Q: The target is a deoxynucleoside kinase domain-containing protein from Bdelloidea.

Target sequence: MLYNDPHRWGFTFQANAQMSLAKLHQQPAKAPVKVMERSIYSARYCFVENLYKNKILQPVEYEILKDCFEVLVSNDSCHLDLIVYLRTSPETCLERIKTRNRPEEHSITLDYLYQLHECHEQWLSSETRTMKTPVLIIDADQTREHVYSETNTHLINLASC

Starting minibinder: LKKPSLVEIVDPVRTAIAMKLGAPFSDLIDYETAEDVYGENGLTDEEVQEIIDNLVRVMELRN

In silico complex, binder last:
């Protein structure tokens, strides 16, 4: 399995995830808006990138996943209309994970959280970010009241246009 | 008819957990899942519902 032998199973898990997420993007919805927690884009830019940076994926495996991603998104079949990024520093992430106090989460380290933060920033906050989908960045280091207020303020502003 | 507007909510805490523990590929966010994502940031169920309603309104207006 991925946790027991990530070098053996990392590619397989990501290839399967890529196909499953592509199907989810294309699945009809009953409502006019579908809200997703993970997309084929987060898999590509956070999961695959992290595995490659940590040398879990061989270069050829990484190139295959990138090429397959490009094919899957090339016809607008995996369209994404808005991303809401709850931007959270690695230190705040660690504090919140510790507050959850789940035994299986105890292995999450600050160094690992910095690696993921870099992936998120390159994907969503960089001046050269990798996709054209609008990104709403919310400072989620702040209090609950601020996160709520900032999110609604941005959404109200978008609706006013 | 018209394909639905798709919105991704990116929560780095939940992403870190999912990546470390091997996330399930079932990641459609319905109202219960949205409560989990915003609830990790301390919002009440009513605050989350208002945010979701505003998301729906914005996406409908933008077509």
């Amino acid at each position: 399995m991925l946790y027991n032998d990530p070098h053996r199973w990392g590619f397989t898990f990501q290839a399967n995830a890529q196909m499953s997420l592509a199907k989810l993007h294309q699945q009809p919805a009953k409502a006019p808006v579908k809200v997703m927690e993970r997309s084929i884009y987060s898999a590509r830019y956070c999961f695959v990138e992290n595995l490659y940076k940590n040398k879990i994926l061989q270069p050829v495996e990484y190139e295959i996943l990138k090429d397959c991603f490009e094919v899957l998104v090339s016809n607008d079949s995996c369209h994404l209309d808005l991303i809401v990024y709850l931007r959270t520093s690695p230190e705040t992430c660690l504090e919140r994970i510790k507050t959850r106090n789940r035994p299986e989460e105890h292995s999450i380290t600050l160094d690992y959280l910095y690696q993921l933060h870099e992936c998120h920033e390159q994907w969503l906050s960089s001046e050269t970010r990798t996709m054209k989908t609008p990104v709403l960045i919310i400072d989620a280091d702040q209090t609950r009241e601020h996160v709520y207020s900032e999110t609604n303020t941005h959404l109200i502003n978008l609706a006013s246009c | 008819l018209k394909k639905p507007s798709l919105v991704e909510i990116v929560d780095p805490v939940r992403t870190a957990i999912a990546m470390k523990l091997g996330a399930p590929f079932s990641d459609l966010i319905d109202y219960e899942t949205a409560e989990d994502v915003y609830g990790e940031n301390g919002l009440t169920d009513e605050e989350v519902q208002e945010i979701i309603d505003n998301l729906v309104r914005v996406m409908e207006l933008r077509n």

A: All structures and binding effects here are computed, not measured in a laboratory.

Q: In the binder's first helix, threonine 15 goes to aspartate and methionine 19 to glutamine. Does it gain or lose affinity?

A: It gains predicted affinity and becomes the reference. Thr15 lies against target Phe47 and His120; Asp15 stays there, adding a hydrogen bond to His120 and a salt bridge to target Arg38. Gln19 packs less widely than methionine but bonds to the target's Phe47 backbone. This partly polar site seems to reward polar partners, though either substitution could be responsible.

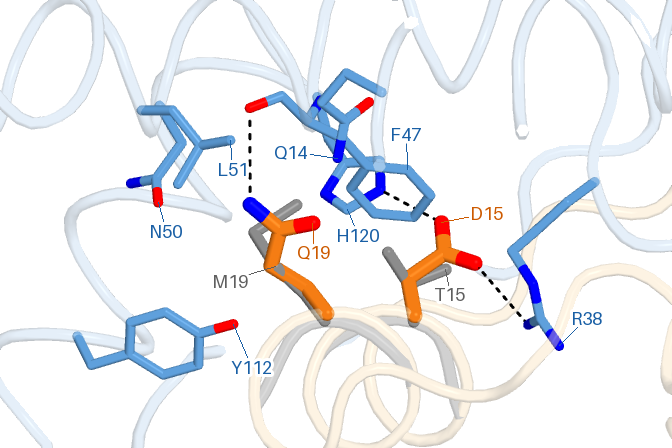
Threonine 15 to aspartate and methionine 19 to glutamine near target Arg38, Phe47 and His120, with old side chains gray, new ones orange and target residues blue. These views use one predicted model apiece and draw its polar contacts as dashes; the description keeps to bonds found in a majority of the models.

Q: What do aspartate 15 to phenylalanine, tyrosine 31 to leucine and asparagine 54 to aspartate do to target engagement?

A: Probably weaken it. Phe15 touches more hydrophobic residues but gives up the bonds to target Arg38 and His120. Leu31 adds packing on target Val33 and Val35, while Asp54 loses the hydrogen bond to target Asn152. The added packing apparently fails to repay the lost polar pairings.

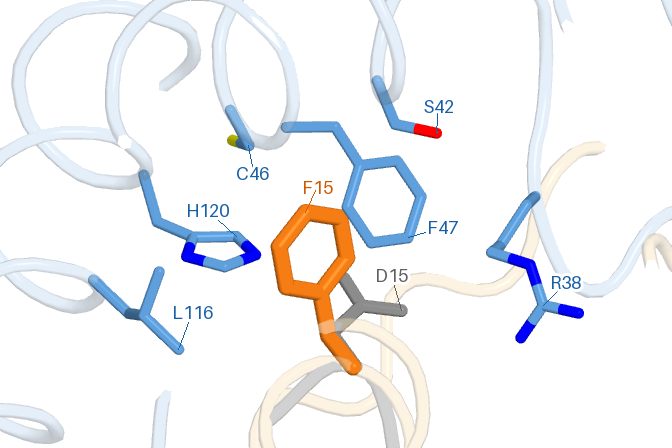
Aspartate 15 to phenylalanine beside target Arg38, Phe47 and His120.

Q: Are leucine 6 to glutamine, alanine 23 to isoleucine and tyrosine 38 to phenylalanine deleterious?

A: No, they are predicted to be advantageous, and all enter the reference. On the binder's strand, Leu6 rests against target His25; the Gln6 amide hydrogen-bonds to it and to the backbone of target Ser77 and His79, a plausible source of the gain. Loop residue 23 remains peripheral, and Phe38 keeps target Leu86 while losing tyrosine's bond to target Thr151.

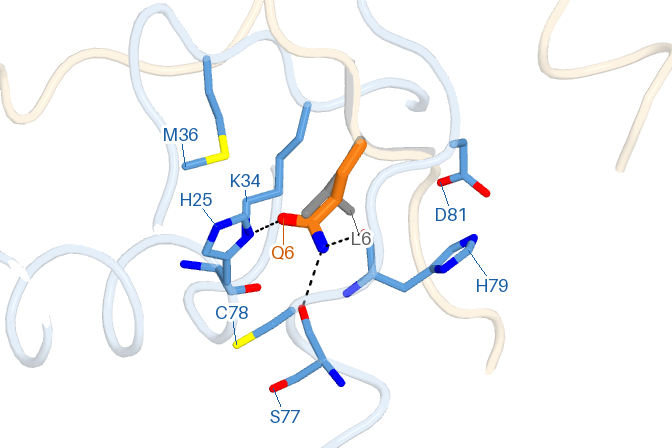
Leucine 6 to glutamine beside target His25, Ser77 and His79.

Q: Is affinity gained or lost with proline 4 to leucine, glutamate 8 to alanine and glutamate 47 to tyrosine?

A: Lost, in the prediction, and the binder shifts position. Ala8 keeps the strand's backbone pairing but lacks glutamate's hydrogen bonds to target Ser39 and Ser42. Tyr47, in the third helix, replaces a salt bridge to target Arg144 with packing. Leu4 moves from target Ala29 to Asp81 and Leu82.

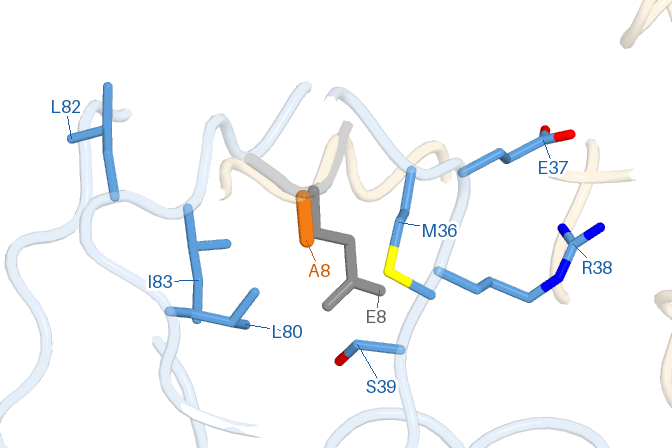
Glutamate 8 to alanine beside target Arg38, Ser39 and Leu80.

Q: Predict engagement after glutamate 8 to aspartate, glycine 22 to leucine and leucine 55 to phenylalanine.

A: Probably much weaker. Asp8 keeps the charge and bonds to target Ser39, but seems too short to reach Ser42. Leu22 picks up target Tyr3, and Phe55 adds target Val84. These modest changes do not clearly explain so large a drop.

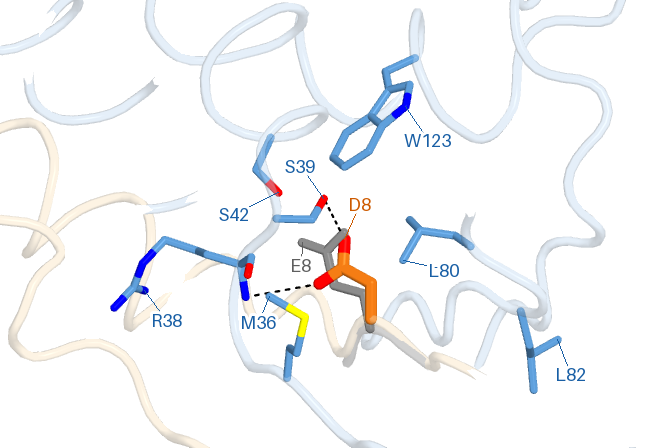
Glutamate 8 to aspartate beside target Ser39 and Ser42.

Q: Do lysine 3 to isoleucine, glycine 22 to glutamine and glutamate 47 to arginine harm binding?

A: Yes, they are predicted to. Ile3 loses lysine's salt bridge to target Asp76, and Arg47 puts a positive charge where glutamate pairs with target Arg144. Gln22 reaches target Tyr3, apparently too little to offset the lost charge pairing.

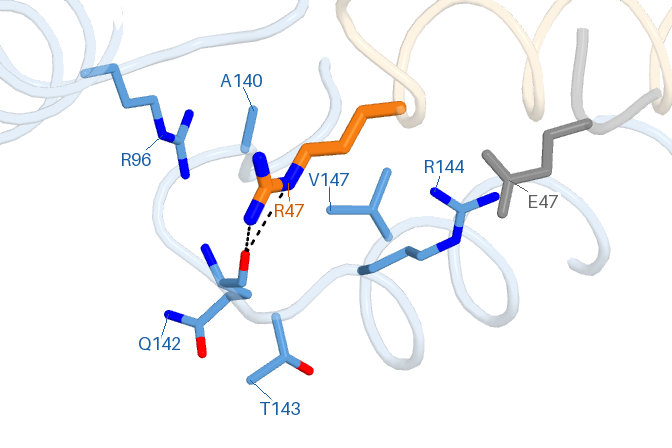
Glutamate 47 to arginine near target Arg144 and Val147, with the old binder laid onto the new pose.

Q: Does affinity rise or fall with serine 5 to valine, arginine 14 to lysine, lysine 20 to phenylalanine and phenylalanine 25 to tyrosine?

A: Predicted affinity falls. Val5 adds target Val33, and Phe20 keeps lysine's contacts. Lys14 retains the salt bridge to target Glu37 but not arginine's packing there. In the loop, Tyr25 trades target Leu21 and Arg38 for Phe13. No single cause stands out.

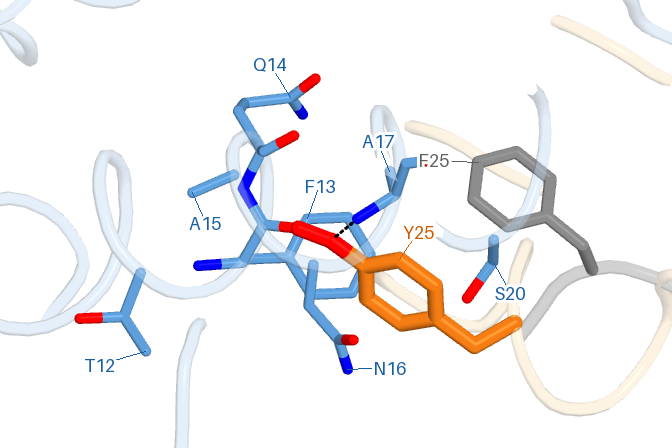
Phenylalanine 25 to tyrosine near target Phe13, Ala17 and Ser20.

Q: What follows for engagement from valine 10 to glutamine, phenylalanine 25 to leucine, glutamate 47 to leucine and leucine 61 to glycine?

A: It is probably far weaker, with no reliable bound arrangement to inspect. In the reference, Val10 nestles against target Tyr85, Trp123 and Leu124, likely a poor home for a polar amide. The other substitutions remove an aromatic ring, the charge facing target Arg144 and the side chain touching target Ala159.

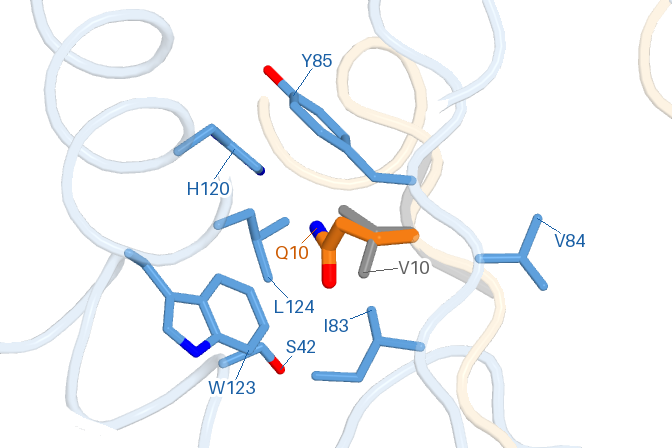
Valine 10 to glutamine near target Tyr85, Trp123 and Leu124.

Q: Are glutamate 50 to glycine and isoleucine 51 to alanine detrimental?

A: Yes, according to the prediction. Glu50 hydrogen-bonds to target Tyr148 and Ile51 rests on target Thr151, while their small replacements only graze that helix. Glycine may also destabilize the binder's own third helix.

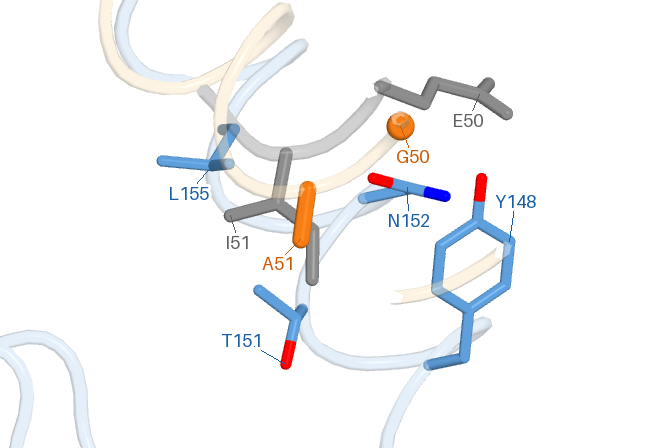
Glutamate 50 to glycine and isoleucine 51 to alanine facing target Tyr148, Thr151 and Asn152.

Q: Which way does affinity move with lysine 20 to isoleucine, glutamate 47 to leucine, asparagine 54 to serine and arginine 62 to lysine?

A: Sharply down, in the model. Ile20 loses target Ser107 and a backbone hydrogen bond to target Tyr112. Leu47 cannot form the salt bridge to target Arg144, and Ser54 keeps target Asn152 but leaves Leu155. Lys62 gains target Ala159, yet the scattered losses may add up.

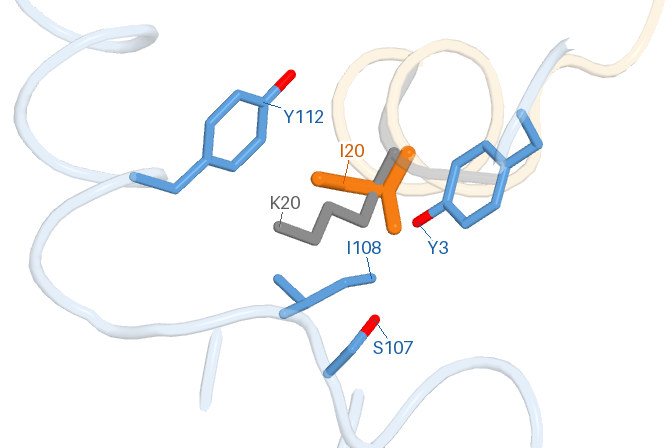
Lysine 20 to isoleucine beside target Ser107, Ile108 and Tyr112.

Q: How is engagement affected by glutamine 6 to methionine, isoleucine 9 to arginine and alanine 16 to glutamate?

A: It is probably much weaker, and the binder cannot be placed with confidence. Met6 lacks glutamine's hydrogen-bonding amide. Arg9 brings charge where isoleucine sits against target Val35 and Leu86, and Glu16 might crowd the helix near target Tyr112.

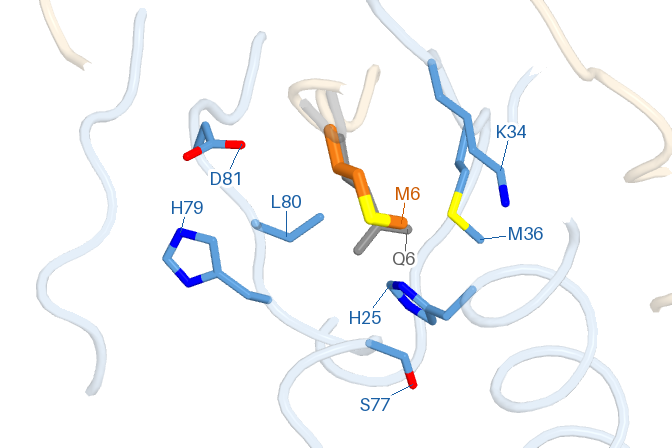
Glutamine 6 to methionine near target His25, Ser77 and His79.

Q: Is binding impaired by glutamine 6 to arginine, valine 7 to lysine, phenylalanine 38 to leucine and glutamate 47 to arginine?

A: Yes, severely in the prediction, which yields no dependable complex. Arg6 could repel target Lys34, and Lys7 puts charge where valine meets target Val33 and Leu82. Leu38 removes the ring lying on target Leu86, and Arg47 again removes the acidic partner of target Arg144.

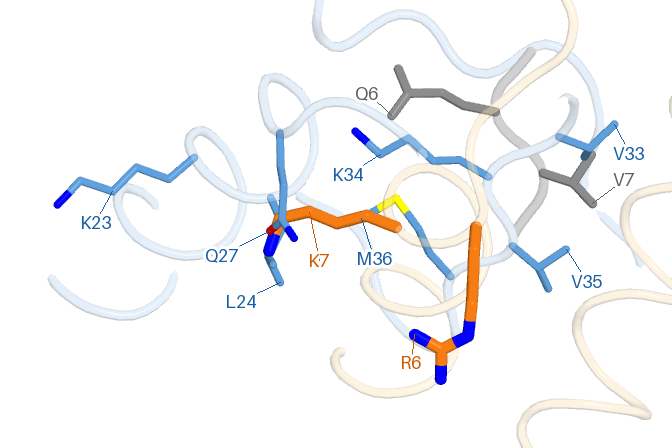
Glutamine 6 to arginine and valine 7 to lysine near target Val33 and Lys34, with the variant laid onto the earlier design's pose.

Q: Do glutamine 6 to asparagine, isoleucine 9 to threonine, alanine 16 to glycine and alanine 18 to methionine gain or lose affinity?

A: They lose a great deal of predicted affinity, and placement is again uncertain. Asn6 may be too short for glutamine's hydrogen bonds, and Thr9 offers target Val35 and Leu86 less hydrophobic surface. Gly16 may loosen the first helix, while Met18 adds bulk near target Arg38.

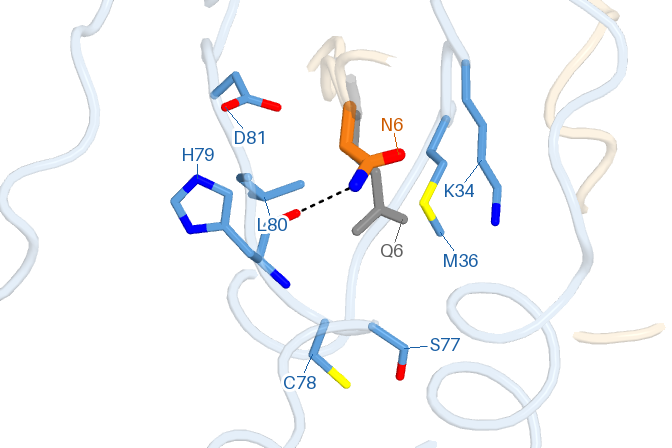
Glutamine 6 to asparagine near target Ser77, His79 and Asp81.

Q: What engagement do you expect from valine 7 to phenylalanine and proline 12 to serine?

A: Probably weaker. Phe7 meets the same target Val33 and Leu82 as valine, so its bulk finds no new partner. At the start of the first helix, Ser12 gains hydrogen bonds to the target backbone but loses proline's packing on target Tyr85 and Leu86. More hydrogen bonds need not mean a better design.

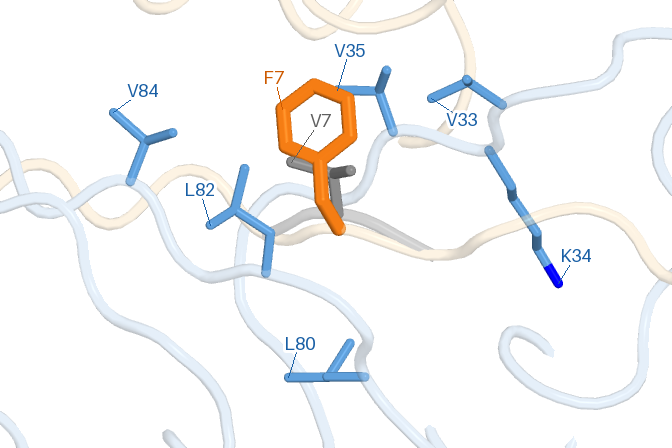
Valine 7 to phenylalanine beside target Val33 and Leu82.

Q: Are proline 4 to serine, serine 26 to proline, leucine 28 to valine and alanine 34 to leucine deleterious?

A: Yes, the prediction says so. Ser4 swaps packing on target Ala29 for contact with Pro32 and a bond to the Ala31 backbone. Loop residues 26 and 28 stay marginal, and Leu34 gains target Val35. The contacts leave the decline unexplained.

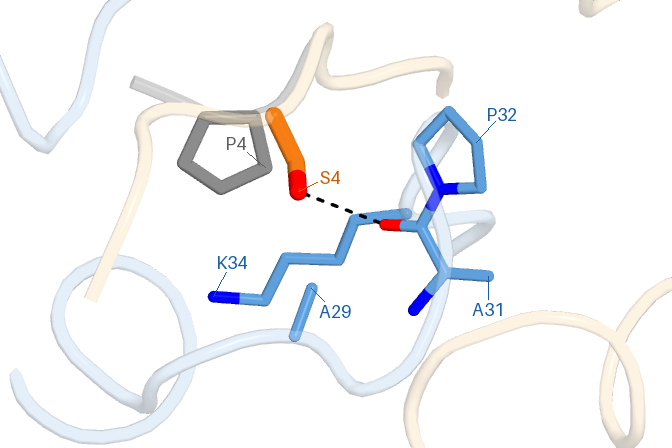
Proline 4 to serine near target Ala29, Ala31 and Pro32.

Q: Is affinity higher or lower with serine 5 to valine and phenylalanine 25 to histidine?

A: Lower, as modelled. Val5 keeps the strand pairing and adds target Val33. His25 retains target Leu21 but exchanges Ala17 and Arg38 for Ser20, without a hydrogen bond. Both steps containing Val5 fare worse, though neither isolates it.

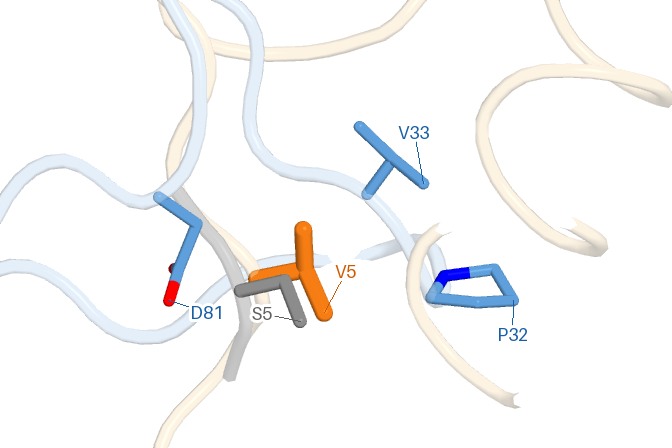
Serine 5 to valine beside target Pro32, Val33 and Asp81.

Q: Predict the effect on engagement of glutamate 8 to glutamine, glycine 22 to alanine and isoleucine 51 to alanine.

A: Probably a weakening. Gln8 still bonds to target Ser39 and Ser42, but carries no negative charge beside target Arg38. Ala22 makes little contact, and Ala51 again loses target Thr151. Either the missing charge or the missing bulk could matter.

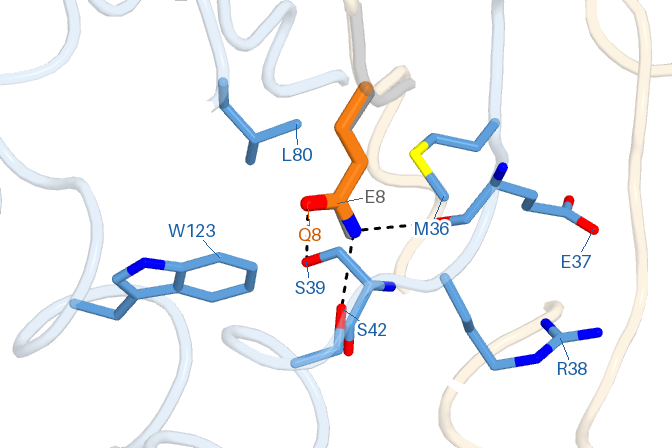
Glutamate 8 to glutamine beside target Arg38, Ser39 and Ser42.

Q: Do valine 13 to glutamate, phenylalanine 25 to histidine, threonine 33 to isoleucine and asparagine 41 to tyrosine hurt binding?

A: No, they are predicted to help greatly and give the new reference. Glu13 keeps valine's contact with target Cys93, adds Ile97 and forms a salt bridge with target Arg100. Tyr41 settles on target Leu86 and Ala140, where asparagine makes little contact. Ile33 keeps threonine's packing but drops its bond to the target's Val35 backbone. His25 now hydrogen-bonds to target Ser20, but it also appears in a poorer variant, so the gain may depend on its companions.

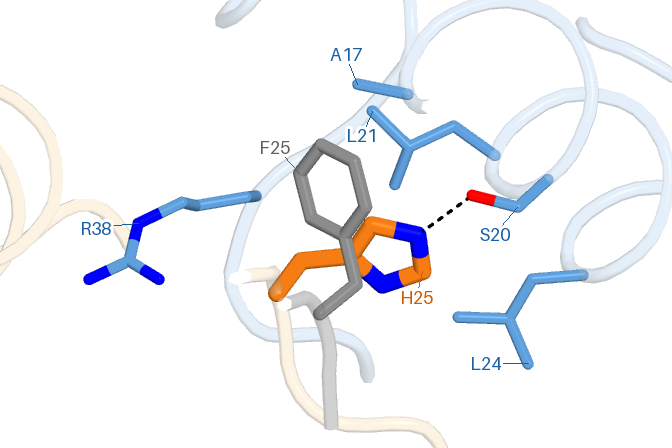
Phenylalanine 25 to histidine beside target Ser20 and Leu21.

Q: Which design is best overall?

A: This last reference, which is predicted to be far better than the start and has a confidently modelled interface.

Final sequence: LKKPSQVEIVDPERDAIAQKLGIPHSDLIDYEIAEDVFGEYGLTDEEVQEIIDNLVRVMELRN

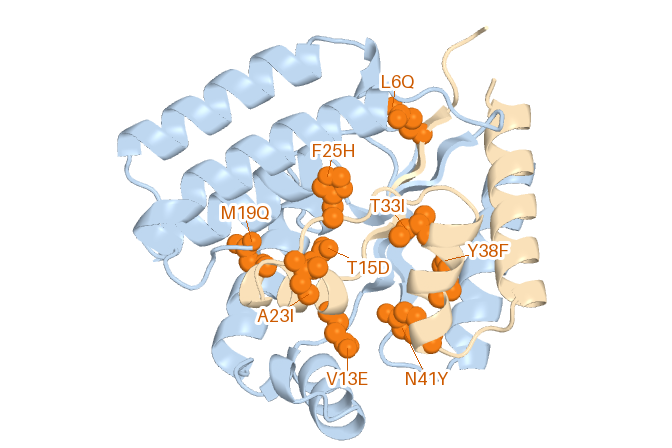
The final complex, with the target pale blue, the binder pale orange and side chains differing from the start as orange spheres.

Q: What does this target want from a binder?

A: The predictions favor a strand, binder residues 5 to 10, whose backbone pairs with the target's strands around Lys34 and Val84. It carries hydrophobic Val7, Ile9 and Val10, with Gln6 and Glu8 long enough to reach their polar partners.

In the helices, they favor acids facing the target's arginines: binder Glu13 with Arg100, Asp15 with Arg38 and Glu47 with Arg144. Binder Arg14 pairs with target Glu37, while binder Gln19, His25, Glu50 and Asn54 supply hydrogen bonds. Binder Phe38 and Tyr41 cover target Leu86, and binder Ile51, Leu55 and Val58 line the target's final helix.

They disfavor charged or polar residues at binder positions 7, 9 and 10, shortening Gln6 or Glu8, removing the acids' charges and trimming the third helix's contact residues. Because every step combines substitutions, these preferences remain inferences.